# Fitting a minibinder to an SMI1/KNR4 family protein

We began with a 76-residue helical minibinder set against an SMI1/KNR4 family protein from Eubacteriales.

Target sequence: MSELKIYFNKLIKKYDCNVTFCAEEISDKQLKKVPFIMHDFYKMISKAELPFGIIFPLDIALEVSEKEPFIHNWFVFGQDNYFSFWLCSYSPDSEGLSFTAWDHDSGSEIGEASDKDIISFLKYEEEWAENDI

Starting design: MSFFRFFKGFKSYDDFLYRKKKRYLFRYLRKQGVDEDEVKRILADEELNERLREAARQNPGNGIFDIAVRILKEVQ

This is the structural model for those sequences.
């Protein structure tokens, strides 16, 4: 079982949250618009409603990603409970980091990524949400 | 259910702004390379949290990130 499926199964067990696993193939047209490092993610996860945020269905993620300030640079795959978008860069930085969160209150510039992979990113988002009681 | 169903978990707008400021500081410290245990220690500081709560009551809207980072630097 992939590390991604193991992590999401743990989330379901811990929070009784709604995760929809993909039963259908994603089109090549859609995959061309997704960062390579997220291809396996969307082949497995169709959408999710987590206690700390939402994973968008791919068609919604692609629609949001085509808007300013994301277009051409960032793939938007979700949103946290504070309306910050979850982002994956199309071009990892020199340290291989690709994931971050951003919203309008963070300033006009999205800035640098903070995490190299989506599981790392989501674990920190989960951890902070639990401590923000 | 509205698109903002996650908003449901907040007791008030002040509480939302306070928690949002803490979340910005969490991300700021992560981008600075601070490890997870140290981030938790920094963000558990009672003076920091008291000042973030006061700031949330007095300064709704723009500047949330800048205000939070300023307060963090003043407490550190």
């Amino acid at each position: 079982m992939s590390e991604l499926k193991i992590y999401f199964n743990k989330l379901i067990k811990k929070y009784d949250c709604n995760v929809t696993f993909c039963a259908e193939e994603i089109s090549d047209k859609q995959l061309k618009k997704v960062p390579f490092i997220m291809h396996d993610f969307y082949k497995m996860i169709s959408k999710a409603e987590l206690p700390f945020g939402i994973i968008f269905p791919l068609d919604i993620a692609l629609e949001v990603s085509e808007k300013e300030p994301f277009i051409h640079n960032w793939f938007v795959f979700g949103q946290d409970n504070y309306f910050s978008f979850w982002l994956c860069s199309y071009s990892p930085d020199s340290e291989g980091l690709s994931f971050t969160a951003w919203d309008h209150d963070s300033g006009s510039e999205i800035g640098e990524a903070s995490d190299k992979d989506i599981i790392s990113f989501l674990k920190y988002e989960e951890e902070w949400a639990e401590n923000d009681i | 259910m509205s698109f903002f169903r996650f908003f449901k978990g907040f007791k008030s707008y002040d509480d939302f702004l306070y928690r949002k400021k803490k979340r910005y500081l969490f991300r700021y410290l992560r981008k600075q390379g601070v490890d997870e245990d140290e981030v938790k220690r920094i963000l558990a500081d009672e003076e920091l949290n008291e000042r973030l709560r006061e700031a949330a009551r007095q300064n709704p809207g723009n500047g949330i990130f800048d205000i939070a980072v300023r307060i963090l630097k003043e407490v550190q």

The binder's second helix lay across an acidic surface, with K20, R23, R27 and R30 reaching the target's D80, D103, D105, D115 and E125. On one side, binder phenylalanines met the target's N81, Y82 and F83. On the other, the second and third helices covered the target's Y124 and W128. Every structure and outcome here came from a model's prediction, and none was measured in a laboratory.

## 1. Positions 23 and 26

Our first design changed R to M at position 23 and F to Q at position 26, and was predicted to bind worse. R23 had formed salt bridges with the target's D80 and E125, while F26 had covered its Y124 and W128. The model could not place the variant reliably, so either loss might have mattered.

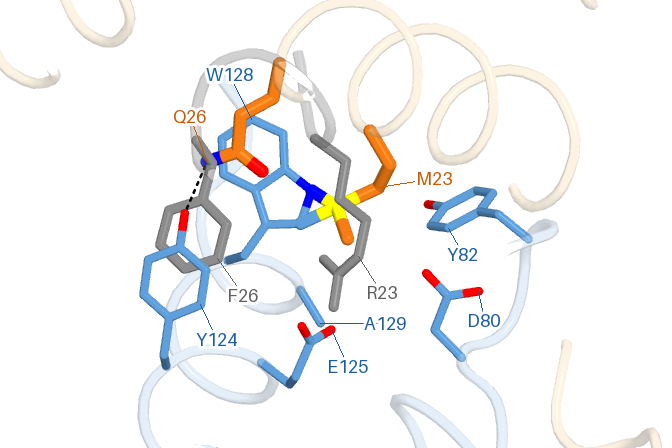
R to M at position 23 and F to Q at position 26 near target D80, E125 and W128, with old side chains gray, new ones orange and target residues blue. Each close-up shows one of several predicted models, with close polar atoms joined by dashes; a bond that most other predictions lack is treated as absent in the text.

## 2. Positions 10 and 62

Changing F to Y at position 10 and N to L at position 62 was predicted to weaken binding. F10 had rested against the target's Y82, and N62 had only grazed its D105. With no dependable pose for the variant, the cause stayed open.

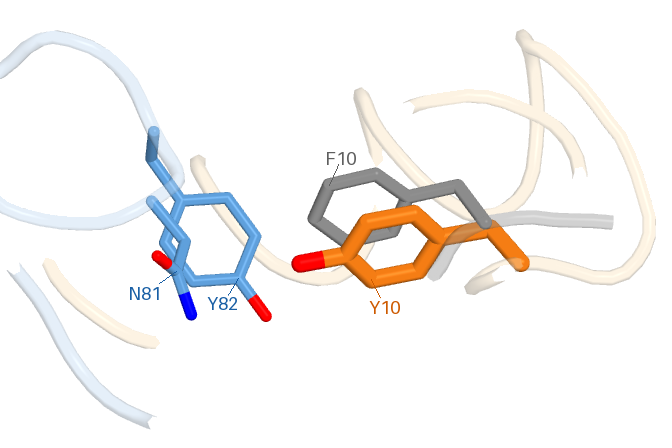
F to Y at position 10, overlaid on the earlier pose, beside target N81 and Y82.

## 3. Positions 9, 26 and 36

Next came G to H at position 9, F to Q at position 26 and E to F at position 36, a design predicted to bind better. H9 reached the target's N81, which glycine had not. Q26 kept contact with target W128, and F36 lay against Y124, E127 and W128, removing a negative charge near E127. Any of these might have helped, and all entered the working design.

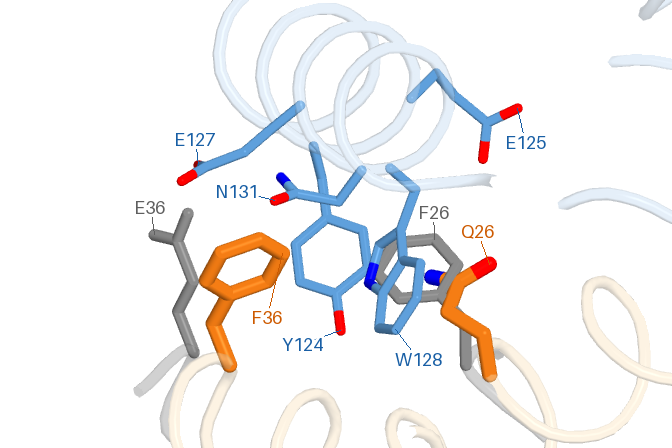
E to F at position 36 and F to Q at position 26, with target Y124, E127 and W128.

## 4. Positions 19 and 23

With R to F at position 19 and R to Y at position 23, the binder was less likely to bind, by the model. F19 touched only the target's D132, giving up Y82 and I133. Y23 hydrogen-bonded to target D80 but could not replace arginine's salt bridges. The pose also shifted, suggesting that the rings fitted this acidic patch poorly.

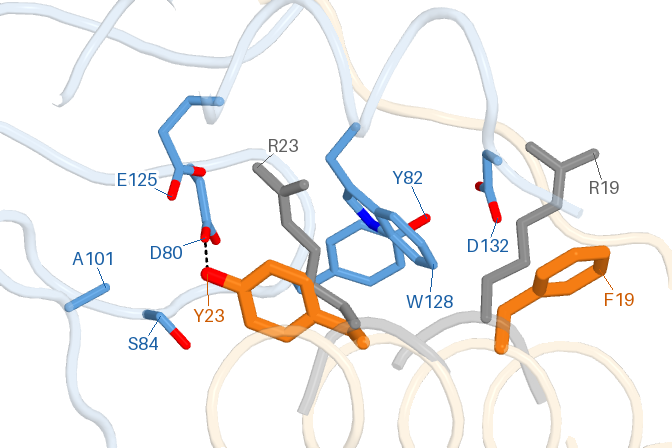
R to F at position 19 and R to Y at position 23, with target D80, Y82 and D132.

## 5. Positions 2 and 36

S to D at position 2, together with F to E at position 36, was predicted to strengthen binding. Position 2 had no lasting target contact either way. The restored glutamate hydrogen-bonded to the target's Y124 and W128, whose rings carry donor groups, plausibly a better match than nonpolar contact alone. The binder's R5 also engaged target I54 and D80. This became the working design.

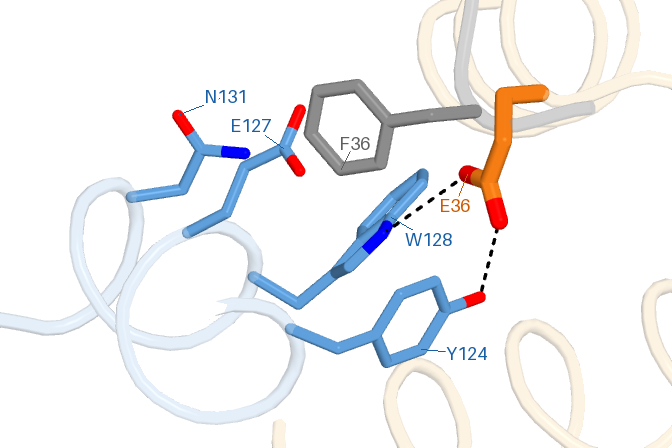
F to E at position 36, beside target Y124, E127 and W128.

## 6. Positions 19 and 64

A design with R to Q at position 19 and I to F at position 64 was predicted to bind far worse. R19 had lain against the target's Y82 and D132, while I64 had just brushed D105. No reliable pose emerged, and those modest contacts did not explain so large a drop.

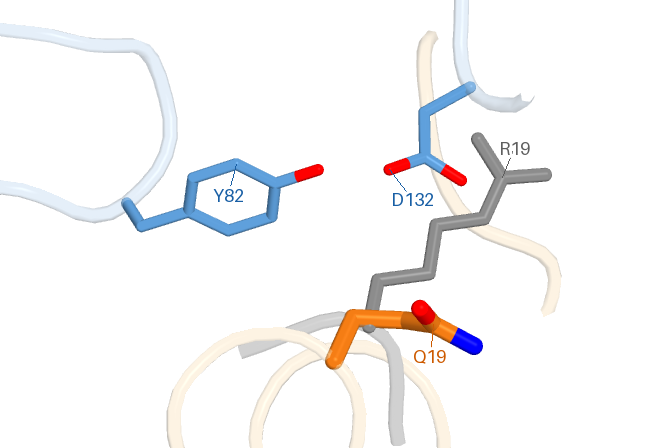
R to Q at position 19, near target Y82 and D132.

## 7. Positions 19 and 23

R to K at position 19 and R to M at position 23 made the binder far less likely to bind, by the model. K19 gained a salt bridge with the target's D132, but M23, though still against Y82, lost the one with E125. The binder's E36 also lost its hydrogen bond to target W128, so the damage may have spread.

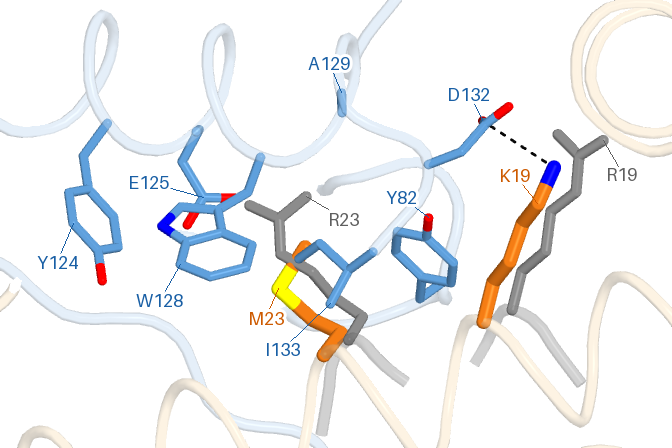
R to K at position 19 and R to M at position 23, with target Y82, E125 and D132.

## 8. Positions 40 and 43

Substituting K to Y at position 40 and L to W at position 43 was predicted to weaken binding. Both rings touched the target's W128, as the old side chains had, but the salt bridge from position 40 to target E127 disappeared. Extra bulk apparently did not make up for that charge.

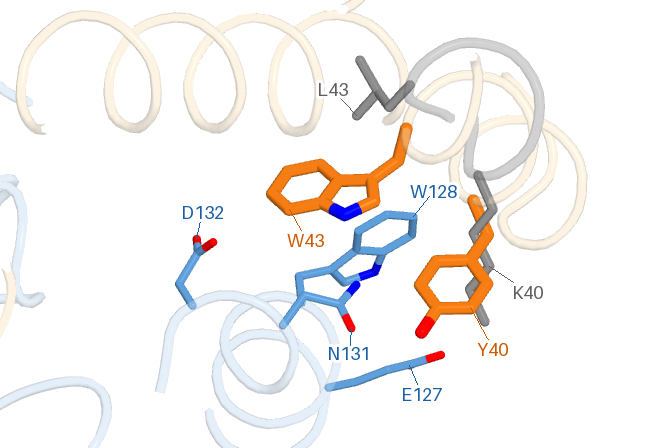
K to Y at position 40 and L to W at position 43, beside target E127 and W128.

## 9. Positions 24 and 31

The design carrying Y to L at position 24 and K to R at position 31 was predicted to bind better. Y24 had touched the target's S106, and K31 had hydrogen-bonded to its I110 backbone, whereas both replacements only skimmed the surface. The benefit may have been indirect, since binder K20 gained a salt bridge with target D105 and R27 a hydrogen bond to S84. Both substitutions joined the working design.

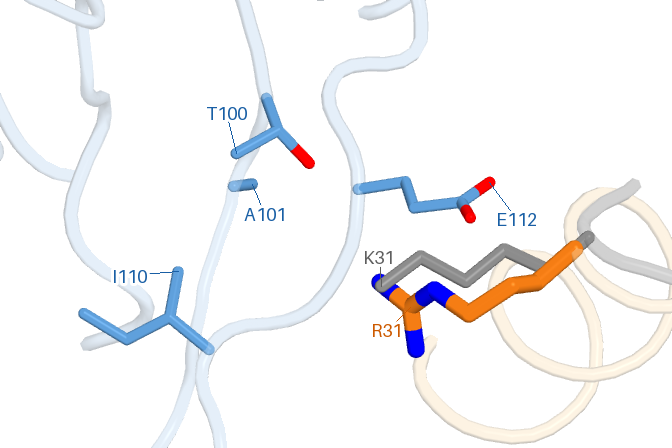
K to R at position 31, near target A101 and I110.

## 10. Positions 19 and 23

On this new background, R to K at position 19 with R to M at position 23 was predicted to bind worse. Again the binder gained a salt bridge to the target's D132 and lost one to E125, while R27 slipped off target A101. The two bridges did not appear interchangeable.

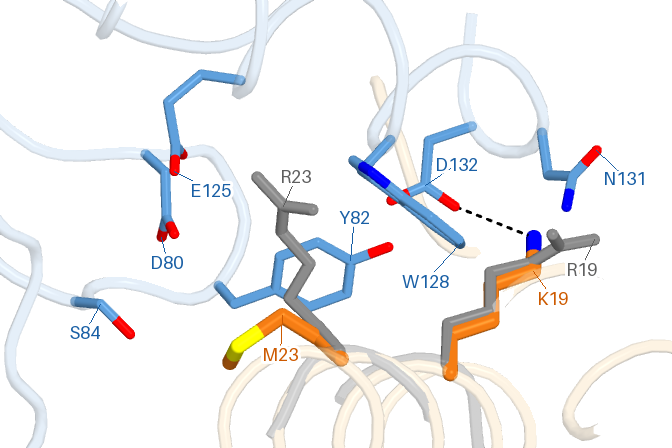
R to K at position 19 and R to M at position 23, with target Y82, E125 and D132.

## 11. Positions 6 and 16

F to L at position 6 and F to Y at position 16 left predicted binding about the same. L6 still met the target's F83. Y16 kept its hold on target Y82 and F83 and added a hydrogen bond to the Y82 backbone, without evident benefit. Neither substitution was kept.

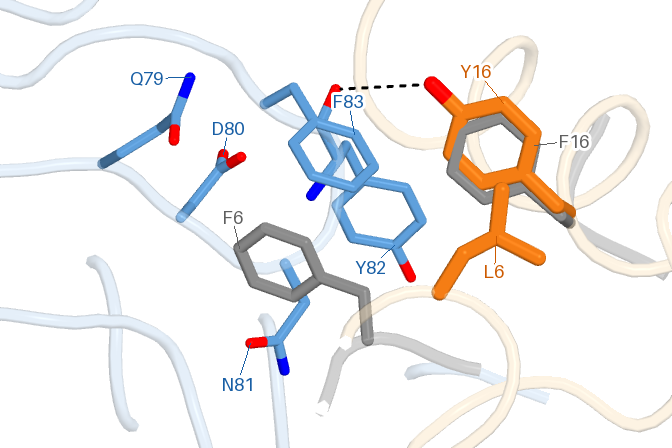
F to L at position 6 and F to Y at position 16, with target Y82 and F83.

## 12. Positions 1 and 9

After M to F at position 1 and H to N at position 9, the model judged the binder less likely to bind. The new residues kept the same target partners, F83 and N81 respectively, so local contacts explained little. Farther away, binder R27 lost its hydrogen bond to target S84, which may have contributed.

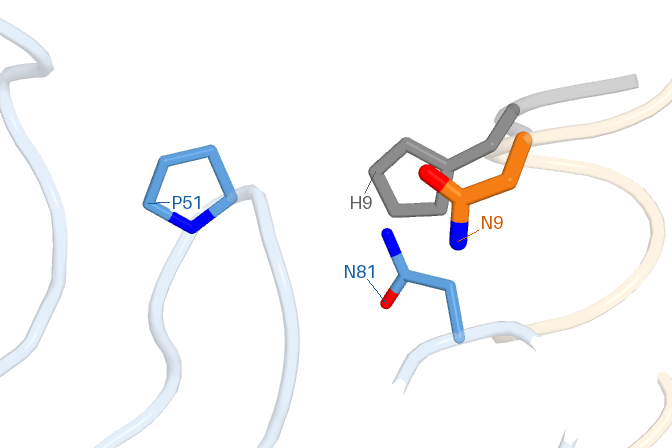
H to N at position 9, near target P51 and N81.

## 13. Positions 19 and 30

Pairing R to K at position 19 with R to W at position 30 was predicted to weaken binding. K19 stayed against the target's Y82. W30 lay on target S114 and Y124 but gave up arginine's hydrogen bonds to S114 and salt bridge with D115, the likelier source of the loss.

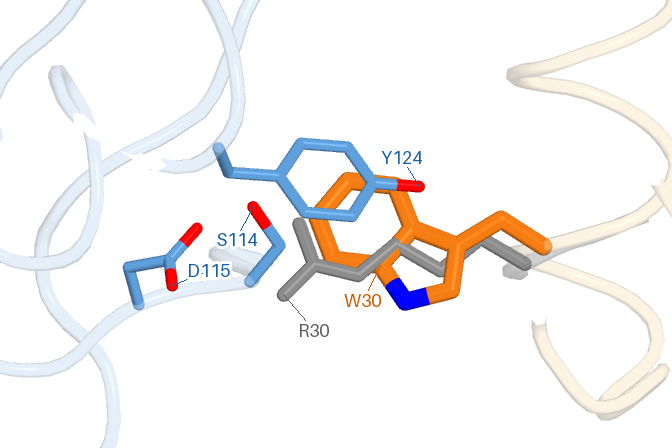
R to W at position 30, with target S114, D115 and Y124.

## 14. Positions 3 and 19

F to L at position 3 and R to A at position 19 made little difference to predicted binding, and were not retained. Position 3 stayed clear of the target, and even alanine at 19 touched target Y82. Arginine there seemed dispensable on this background.

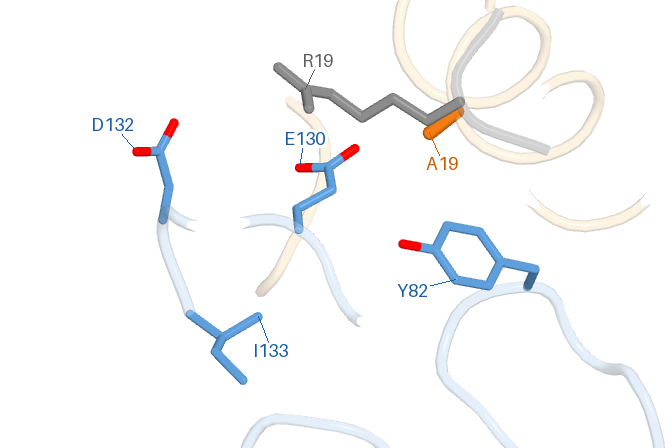
R to A at position 19, near target Y82 and D132.

## 15. Positions 1, 23 and 27

Combining M to T at position 1, R to F at position 23 and R to K at position 27 gave a design predicted to bind worse. T1 let go of the target's F83, and F23 lost the salt bridge to E125. K27 still paired with target E125 but no longer engaged D80, S84 or A101, perhaps because lysine cannot bridge partners as arginine's broad tip can.

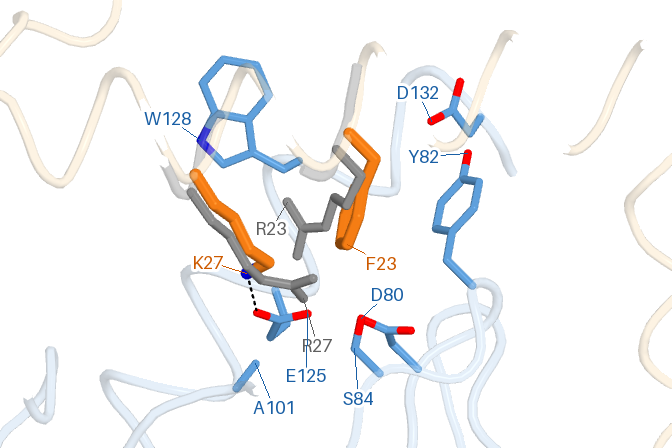
R to F at position 23 and R to K at position 27, with target D80, S84 and E125.

## 16. Positions 39 and 40

With V to K at position 39 and K to R at position 40, the binder was more likely to bind, by the model. K39 kept valine's contact with the target's W128 and added a hydrogen bond to Y124. R40 retained the salt bridge with target E127 and lay along both E127 and W128. Long, positively charged side chains plausibly suited this aromatic and acidic patch, and both entered the working design.

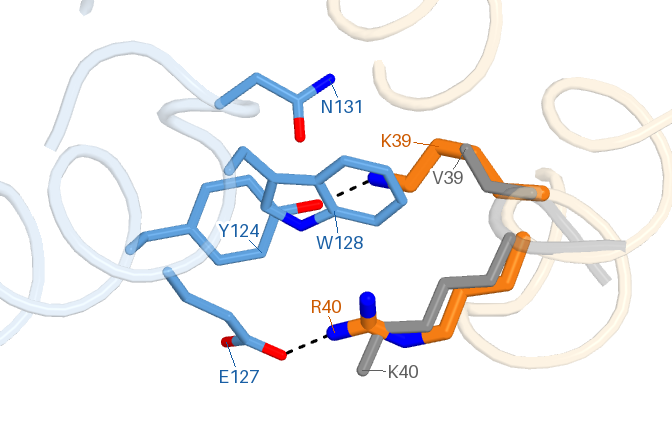
V to K at position 39 and K to R at position 40, with target Y124, E127 and W128.

## 17. Positions 1 and 23

M to F at position 1 with R to M at position 23 was predicted to bind about as well as the working design, which stayed unchanged. F1 still touched the target's F83. M23 kept target Y82 but lost the salt bridge to E125 and a hydrogen bond to the W128 backbone. Those bonds were therefore not always essential, though the contacts did not show why.

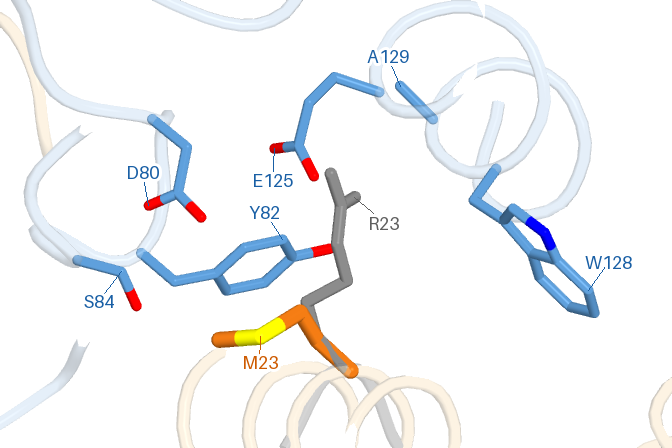
R to M at position 23, near target Y82, E125 and W128.

## 18. Positions 1, 27 and 40

M to L at position 1, R to A at position 27 and R to K at position 40 were together predicted to weaken binding. L1 lost the target's F83, while K40 kept the salt bridge with E127. A27 gave up all of arginine's contacts, with target D80, S84, A101 and E125, probably the heaviest cost.

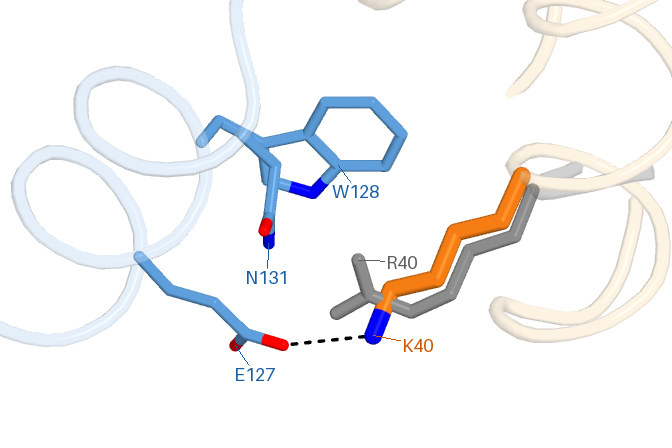
R to K at position 40, beside target E127 and W128.

## What the predictions favored

Design 16 was the best overall, with a confidently modelled interface, and was predicted to bind far better than the start. It carried D2, H9, L24, Q26, R31, K39 and R40.

Final design: MDFFRFFKHFKSYDDFLYRKKKRLLQRYLRRQGVDEDEKRRILADEELNERLREAARQNPGNGIFDIAVRILKEVQ

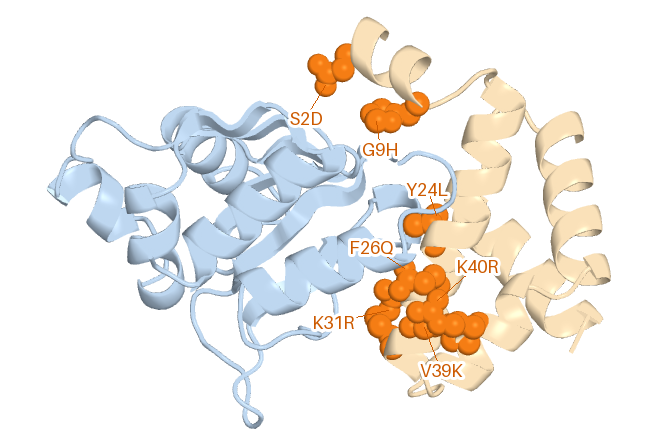
The final complex, with the target pale blue, the binder pale orange and side chains that differ from the start as orange spheres.

Because substitutions came in groups, the preferences at individual positions remained inferences. The predictions favored positive charge along the binder's second helix: K20 for the target's D103 and D105, R27 for D80, S84 and E125, and R30 for S114 and D115. Arginine at 23, facing target E125, was the safer choice, although methionine was tolerated once.

Around the target's Y124, E127 and W128, they favored side chains that combined surface contact with polar bonding: the binder's E36, K39 and R40, supported by Q26 and L43. At the target's N81, Y82 and F83, the favored design offered rings at 9, 10 and 16 and a large nonpolar residue at 1, while positions 3, 6 and 19 allowed some variation.

The main things to avoid, by the model, were shortening R27 and trading the charged residues at binder positions 23, 30 or 40 for aromatic rings, which still touched the target but left its acidic groups without those partners.